# Designing a minibinder for a bacterial DUF5615 protein

A phenylalanine sits beside an arginine on one helix of this target, a bacterial DUF5615 domain-containing protein. Nearby lie more arginines and a sheet with an accessible edge strand. All structures and outcomes here are model predictions, and none comes from an experiment.

Target sequence: MTERYLANENFPGEMVRQLRNQGNDVLYAAESLVGSSDQAILDTALSQDRVVLTFDRDFGELVFRHRTPPASGIVLFRPGALSPNALLSFLQDFFASNPTVRNFFTVASPGQFRQVSLSDRRDAPL

Starting binder: SPMKYQPLSDEEYEEVLRLARELVDADEEEIARRLEELREEVPDEDPFDIMRPTLWQYLGELRAQ

This is the structural model for those sequences.
Amino acid sequence: MTERYLANENFPGEMVRQLRNQGNDVLYAAESLVGSSDQAILDTALSQDRVVLTFDRDFGELVFRHRTPPASGIVLFRPGALSPNALLSFLQDFFASNPTVRNFFTVASPGQFRQVSLSDRRDAPL
Amino acid sequence: SPMKYQPLSDEEYEEVLRLARELVDADEEEIARRLEELREEVPDEDPFDIMRPTLWQYLGELRAQ
Repeated sequence: MTERYLANENFPGEMVRQLRNQGNDVLYAAESLVGSSDQAILDTALSQDRVVLTFDRDFGELVFRHRTPPASGIVLFRPGALSPNALLSFLQDFFASNPTVRNFFTVASPGQFRQVSLSDRRDAPL
Repeated sequence: SPMKYQPLSDEEYEEVLRLARELVDADEEEIARRLEELREEVPDEDPFDIMRPTLWQYLGELRAQ
């Protein structure tokens, strides 16, 4: 399975290379969007139908505060304190598990991920 | 090692609803400030990030009543 991504500026370049080698279409903000605001990143991801890959916890606030349709999906990675090699292994494990990320807000931590649908959400009880 | 899917629990949905009720009359700036306070109180192991979309959904539902 291949996907269209926008990898935010702090996303590891080696993981971008691997994703591209696997056939994914990755726009890398460190290459093409240097100095762009988080809002500009979201606008680009939406206009180009890309799933955002980010470590920035505040990215969710921008998506939900502005009431703009989110990007086609968002993956927030929360690795904790990992060495560079362990960080790469964590990312490799996530993508190898091949979760559906389009139309989801996904939070990935070592060993697990959690998702909520951006389009088909659970109603409040009562 | 394989990644394990962990959906939101019923308790987590209840926690988000309680927060939405607290914030139902707040403007977006006040909501943002409250959420930042919560992040600072529990910076690690915080499930708060995954709850953000549901919080905004519940705010919308409560405000429509």

The binder's N-terminal loop pairs with the target's edge strand around F113, while its third helix lies against target F64, F105 and V116. Every substitution is in the binder, and each variant is built on and compared with the running best, initially the starting design.

## E28Y

Would I regret ordering E28Y, going by predicted binding? Probably; computed binding gets worse.

E28, in the binder's second helix, rests against target R65. Tyrosine keeps that contact, hydrogen bonds to the R65 backbone and reaches target L126. These gains may not repay the loss of a negative charge near an arginine. The starting design stays.

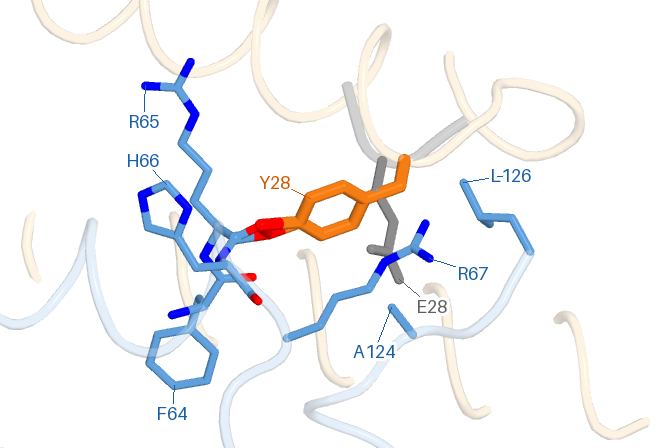
E28Y near target R65 and L126, with the old binder laid onto the new pose, the old side chain gray, the new one orange and target residues blue. In every panel, a dashed line is a polar contact in that particular model; the text counts only contacts that most of the models share.

## Y5M

How does predicted binding shift, if at all, with Y5M? It hardly shifts.

In the binder's N-terminal loop, Y5 touches target F113 and Q115. Methionine keeps only F113, which suggests that the aromatic ring and the Q115 contact are dispensable. The substitution is not kept.

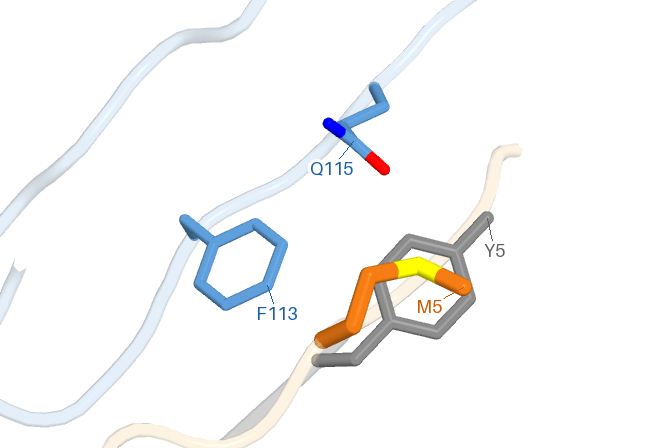
Y5M beside target F113 and Q115.

## Y5E/R39E

Would Y5E/R39E hurt the binder's modelled grip on the target? No, it is predicted to improve it.

Binder R39, in the second helix, lies against target R57, pairing like charges. Glutamate turns this into a salt bridge. Binder E5 still touches target F113 but lets go of Q115. The charge reversal is the likelier source of the gain, though neither substitution is tested alone. Both enter the running best.

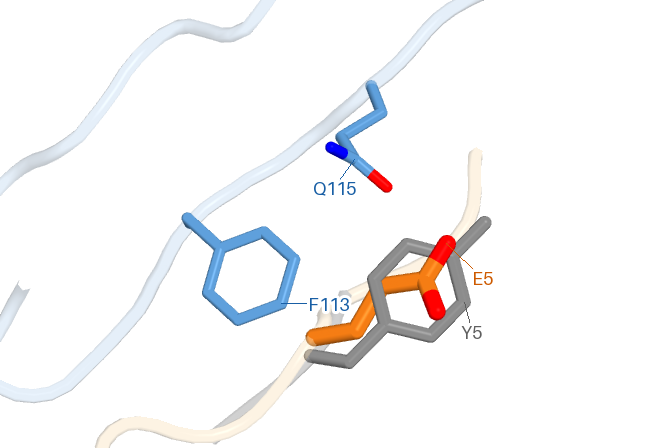
Y5E with target F113 and Q115.

## K4E/P53A

Is K4E/P53A an order I'd regret? No, it improves predicted binding.

Binder position 4 hydrogen bonds to target G111 and F113 through its backbone, with either side chain. In the third helix, A53 keeps proline's contacts with target F64 and F105 but loses V116. Elsewhere, binder D46 gains a hydrogen bond to target Q112.

Alanine may suit the helix better, and glutamate may suit the arginine-rich site, but their shares cannot be separated. Both are carried forward.

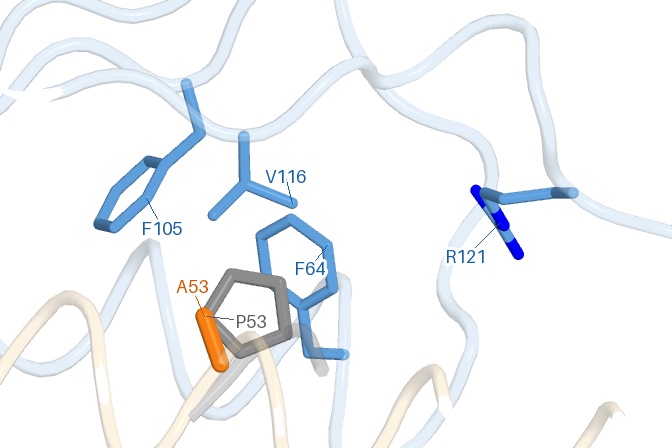
P53A among target F64, F105, V116 and R121.

## D46E/W56D

Which way does D46E/W56D move computed binding, if at all? It moves sharply downward.

In the loop before the third helix, binder E46 preserves aspartate's hydrogen bonds to target S109 and Q112 and its salt bridge to R114, and adds V107. Binder W56, in that helix, covers target F64 and R65, whereas aspartate reaches only F64. Losing the broad ring is the more plausible cause, since it can shield a phenylalanine and lie along an arginine at once. Neither substitution is kept.

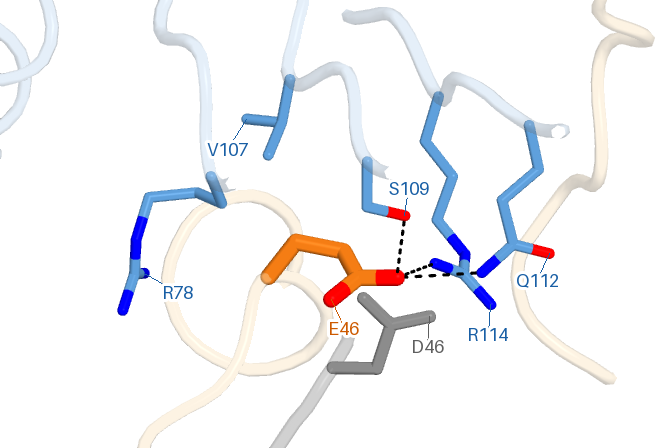
D46E near target V107, S109, Q112 and R114.

## M3V/E39Q

Would M3V/E39Q loosen the modelled grip? Yes, it is expected to weaken binding.

Binder M3, in the N-terminal loop, lies against target F90 and F94. The shorter valine keeps F94 and meets other neighbors, but loses F90 and a backbone hydrogen bond to target S97. Neutral Q39 gives up the binder's salt bridge to target R57 and only grazes it. Either loss could explain the decline, and the running best stands.

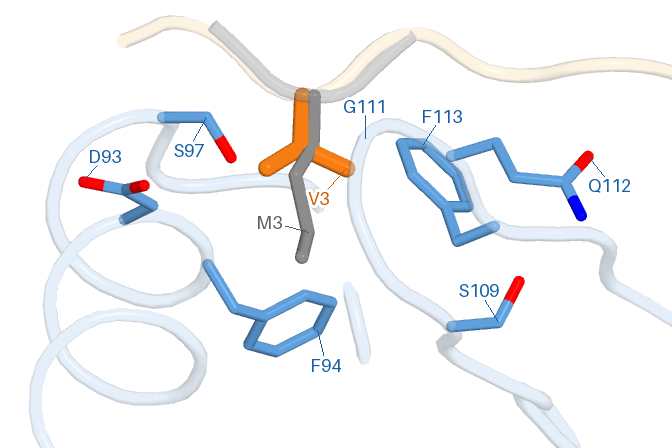
M3V near target D93, F94, S97 and F113.

## Q6E/A53I

Would I be sorry to have ordered Q6E/A53I? Probably; predicted binding gets much worse.

Binder E6 keeps glutamine's backbone pairing with target F113 and adds a salt bridge to R114. Binder I53 extends beyond target F64 and F105 to G60 and V116. However, binder I50 loses target F105, and binder E4 loses its backbone bond to G111. The bulky, branched isoleucine may be pushing the helix out of its seat. The pair is dropped.

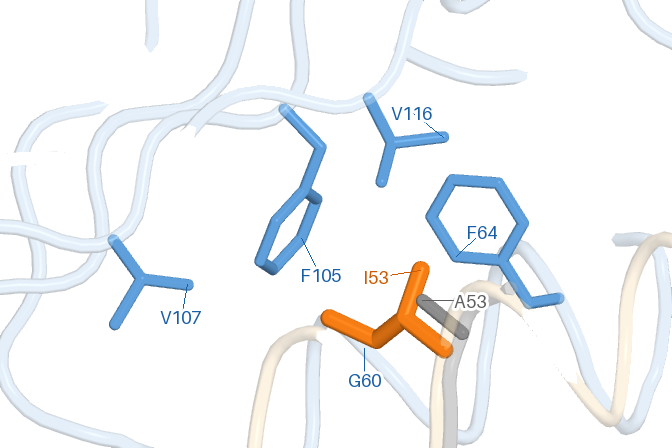
A53I among target G60, F64, F105 and V116.

## E28D/Q57N

Does computed binding shift with E28D/Q57N? It stays about level.

Both side chains get shorter. Binder E28 by now forms a salt bridge with target R65 and a hydrogen bond with H66, while aspartate keeps the charge but scarcely reaches R65. In the third helix, binder N57 retains glutamine's contact with target F64 but loses its bond to the S117 backbone. These polar links appear to matter little, and the running best is unchanged.

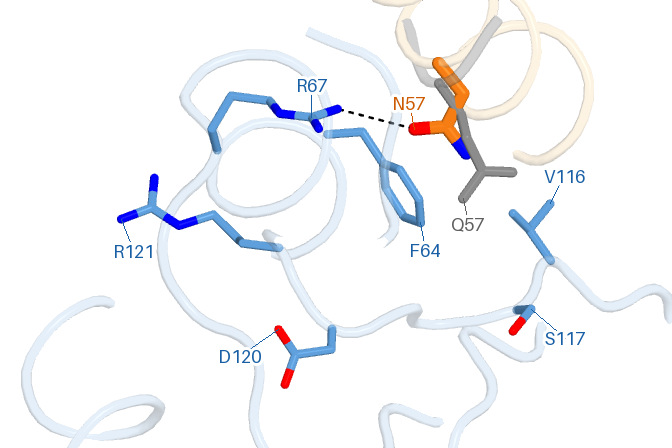
Q57N near target F64 and S117.

## L8S

Would L8S cost the binder any predicted grip? Yes, modelled binding weakens.

L8, in the binder's N-terminal loop, only brushes target R114. Serine hydrogen bonds to that arginine, but binder I50 loses contact with target F105. Perhaps leucine helps hold the binder's own shape, although the contacts do not establish this. Leucine stays.

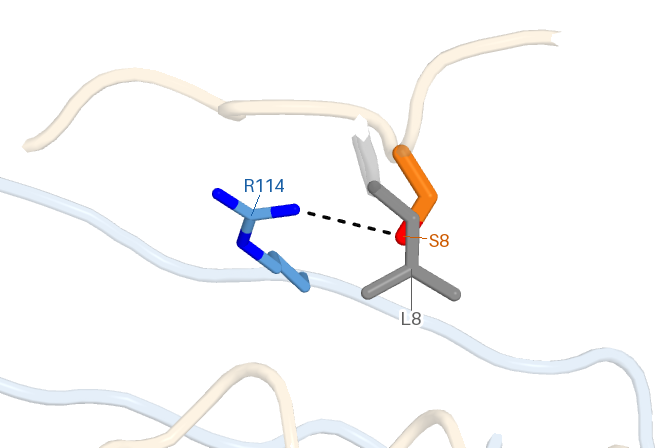
L8S beside target R114.

## A32E

Is A32E something I'd regret ordering? No, binding is predicted to improve.

A32, in the binder's second helix, is almost out of reach of target R65. Glutamate spans the gap and forms a salt bridge, joining binder E28 at the same arginine. With no other substitution or contact change, the new charge pair is the natural explanation. A32E joins the running best.

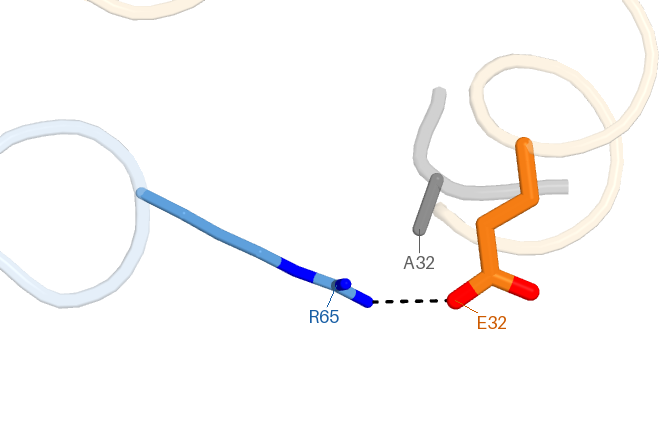
A32E facing target R65.

## M3F/E14R

What shift in predicted binding comes with M3F/E14R? There is essentially none.

Binder F3 keeps methionine's contacts with target F90 and F94 and spreads toward S109, P110 and Q112. The backbone bond to target S97 goes, as does binder D46's salt bridge to target R114. Position 14, in the binder's first helix, makes no lasting target contact with either residue. The patch seems to accept a ring without rewarding it, so neither substitution is adopted.

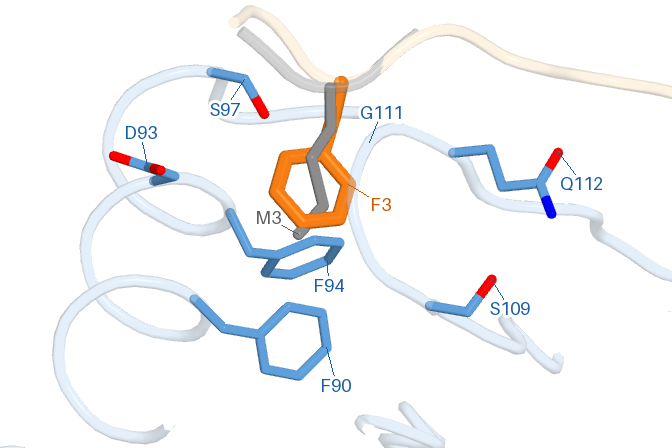
M3F against target F90, D93, F94 and S97.

## P47R/G60N

Would P47R/G60N hurt the computed grip? Yes, binding is predicted to weaken.

At the start of the third helix, binder R47 touches target R114 as proline does, but brings a like charge. Binder N60 reaches the target's F64 backbone and R67, where glycine has no steady contact. Meanwhile, binder E39 and D46 lose their salt bridges to target R57 and R114. The added positive charge may be disturbing this network. The running best stays.

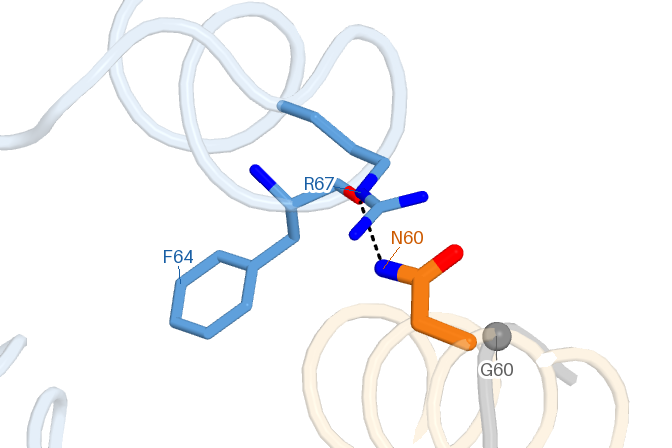
G60N near target F64 and R67.

## D46T/W56E

Would ordering D46T/W56E be a cause for regret? Probably; modelled binding falls steeply.

Binder T46 loses aspartate's links to target S109, Q112 and R114. Binder E56 touches target F64 but, despite its charge, loses tryptophan's contact with R65. Both sites are stripped together, so the blame cannot be divided, though the result echoes D46E/W56D. Both substitutions are discarded.

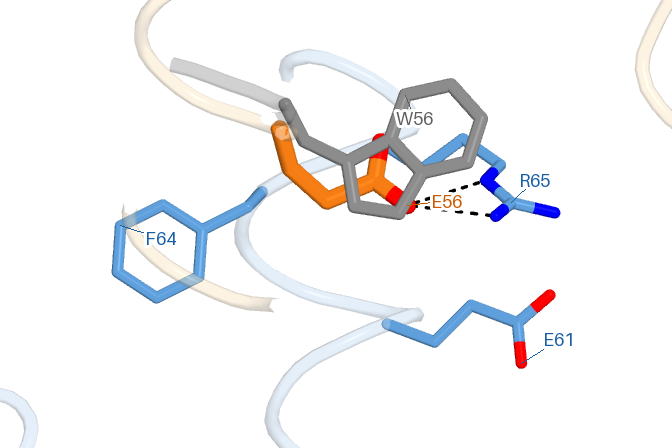
W56E near target E61, F64 and R65.

## P2R

Can you tell me how predicted binding shifts with P2R? It holds roughly steady.

P2, near the tip of the binder's N-terminal loop, skims target S97 and G111. Arginine does the same and also skims A96, without finding a charged partner. The position appears peripheral, and proline stays.

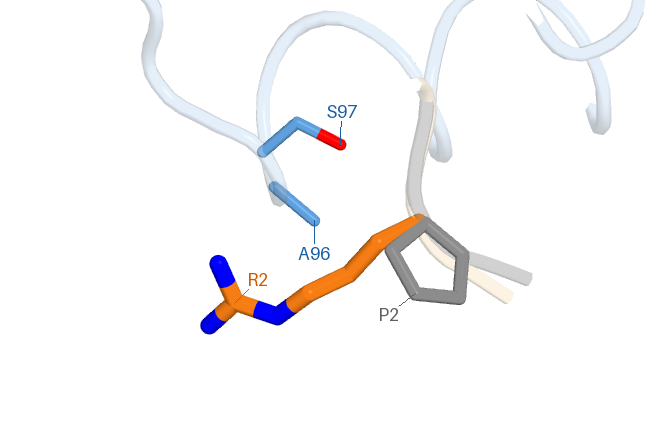
P2R near target A96 and S97.

## P2F/A53R

Would P2F/A53R weaken the modelled hold on the target? Yes, predicted binding is far worse.

The model cannot place this variant with confidence, so its contacts are unknown. Binder position 2 is peripheral and has already tolerated arginine, whereas A53 faces target F64 and F105. Forcing a long, charged side chain into that hydrophobic spot is the likelier problem. Neither substitution is kept.

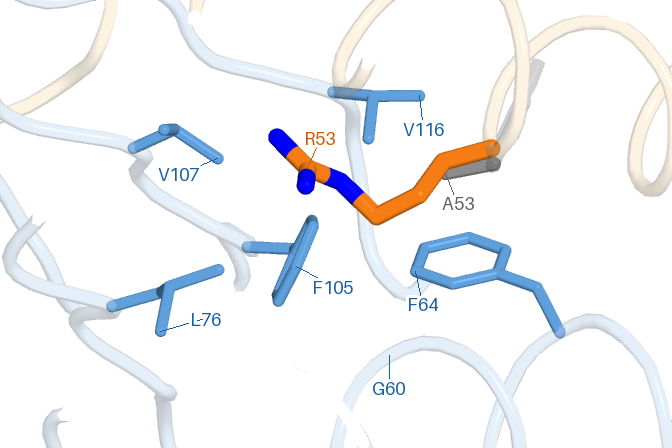
A53R near target F64, F105 and V116, with the variant laid onto the earlier design's pose.

## E5I/Y58L

Might I regret an order for E5I/Y58L? Probably; computed binding drops a long way.

Binder I5 touches target F113 just as glutamate does. In the third helix, binder L58 reaches target L126, where tyrosine has no stable contact in the running best. Binder M3 loses its backbone bond to target S97, but the contacts do not explain so large a drop. The running best is retained.

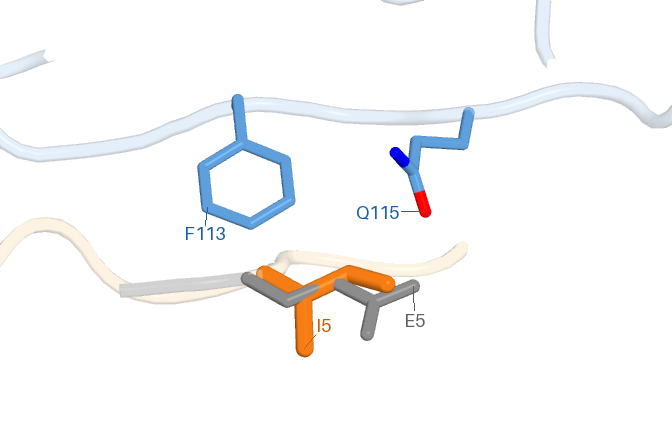
E5I beside target F113 and Q115.

## A53V/W56E

How does A53V/W56E shift predicted binding, if at all? It shifts far downward.

Binder V53 keeps target F105 and gains V116, but loses alanine's contact with F64. Binder E56 again loses target R65, and binder D46 loses its salt bridge to R114. Both substitutions plausibly spoil the fit around target F64, and neither is carried forward.

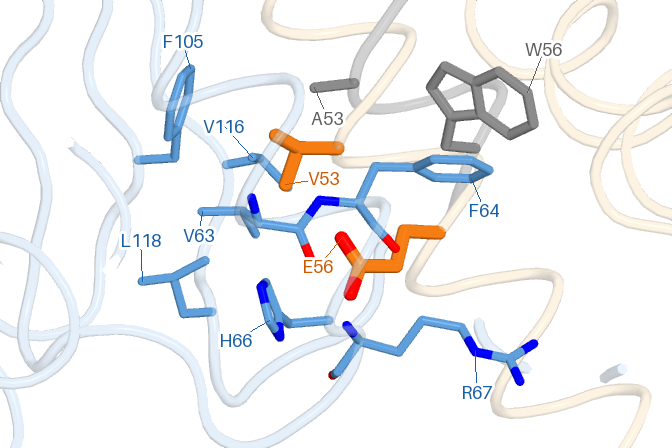
W56E and A53V near target F64, F105 and V116.

## What this target wants

The best design overall is K4E/Y5E/A32E/R39E/P53A. It has a confidently modelled interface and is predicted to bind far better than the starting design.

Final binder: SPMEEQPLSDEEYEEVLRLARELVDADEEEIERRLEELEEEVPDEDPFDIMRATLWQYLGELRAQ

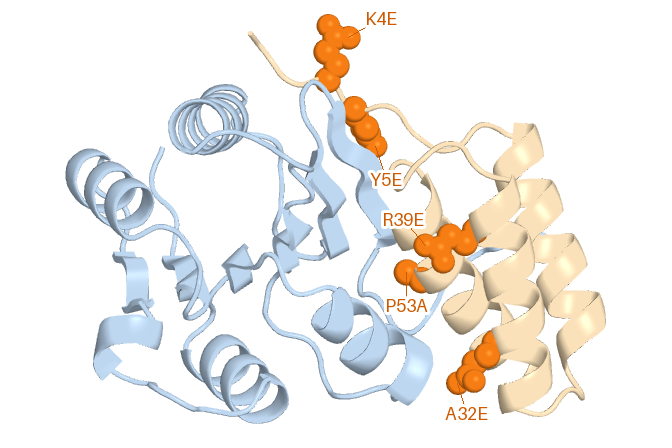
The final complex, with the target pale blue, the binder pale orange and side chains that differ from the start as orange spheres.

The predictions favor a close hydrophobic fit against target F64, F105 and V116, made by binder I50, a small A53 and a broad W56. Every variant that replaces A53 with something larger, or W56 with an acid, fares far worse, although each also carries a second substitution.

Around this core, they favor acids that reach the target's arginines: binder E28 and E32 for R65, E39 for R57, D49 for R57 and R78, and D46 for R114. Along the target's edge strand, the models retain backbone pairing through binder positions 4 and 6, with a large nonpolar residue at position 3 reaching target F90 and F94.

The predictions argue against crowding position 53, trading away W56 or L8, and placing positive charge opposite the target's arginines. Extra contacts alone are a poor guide, since several variants gain them while losing predicted affinity.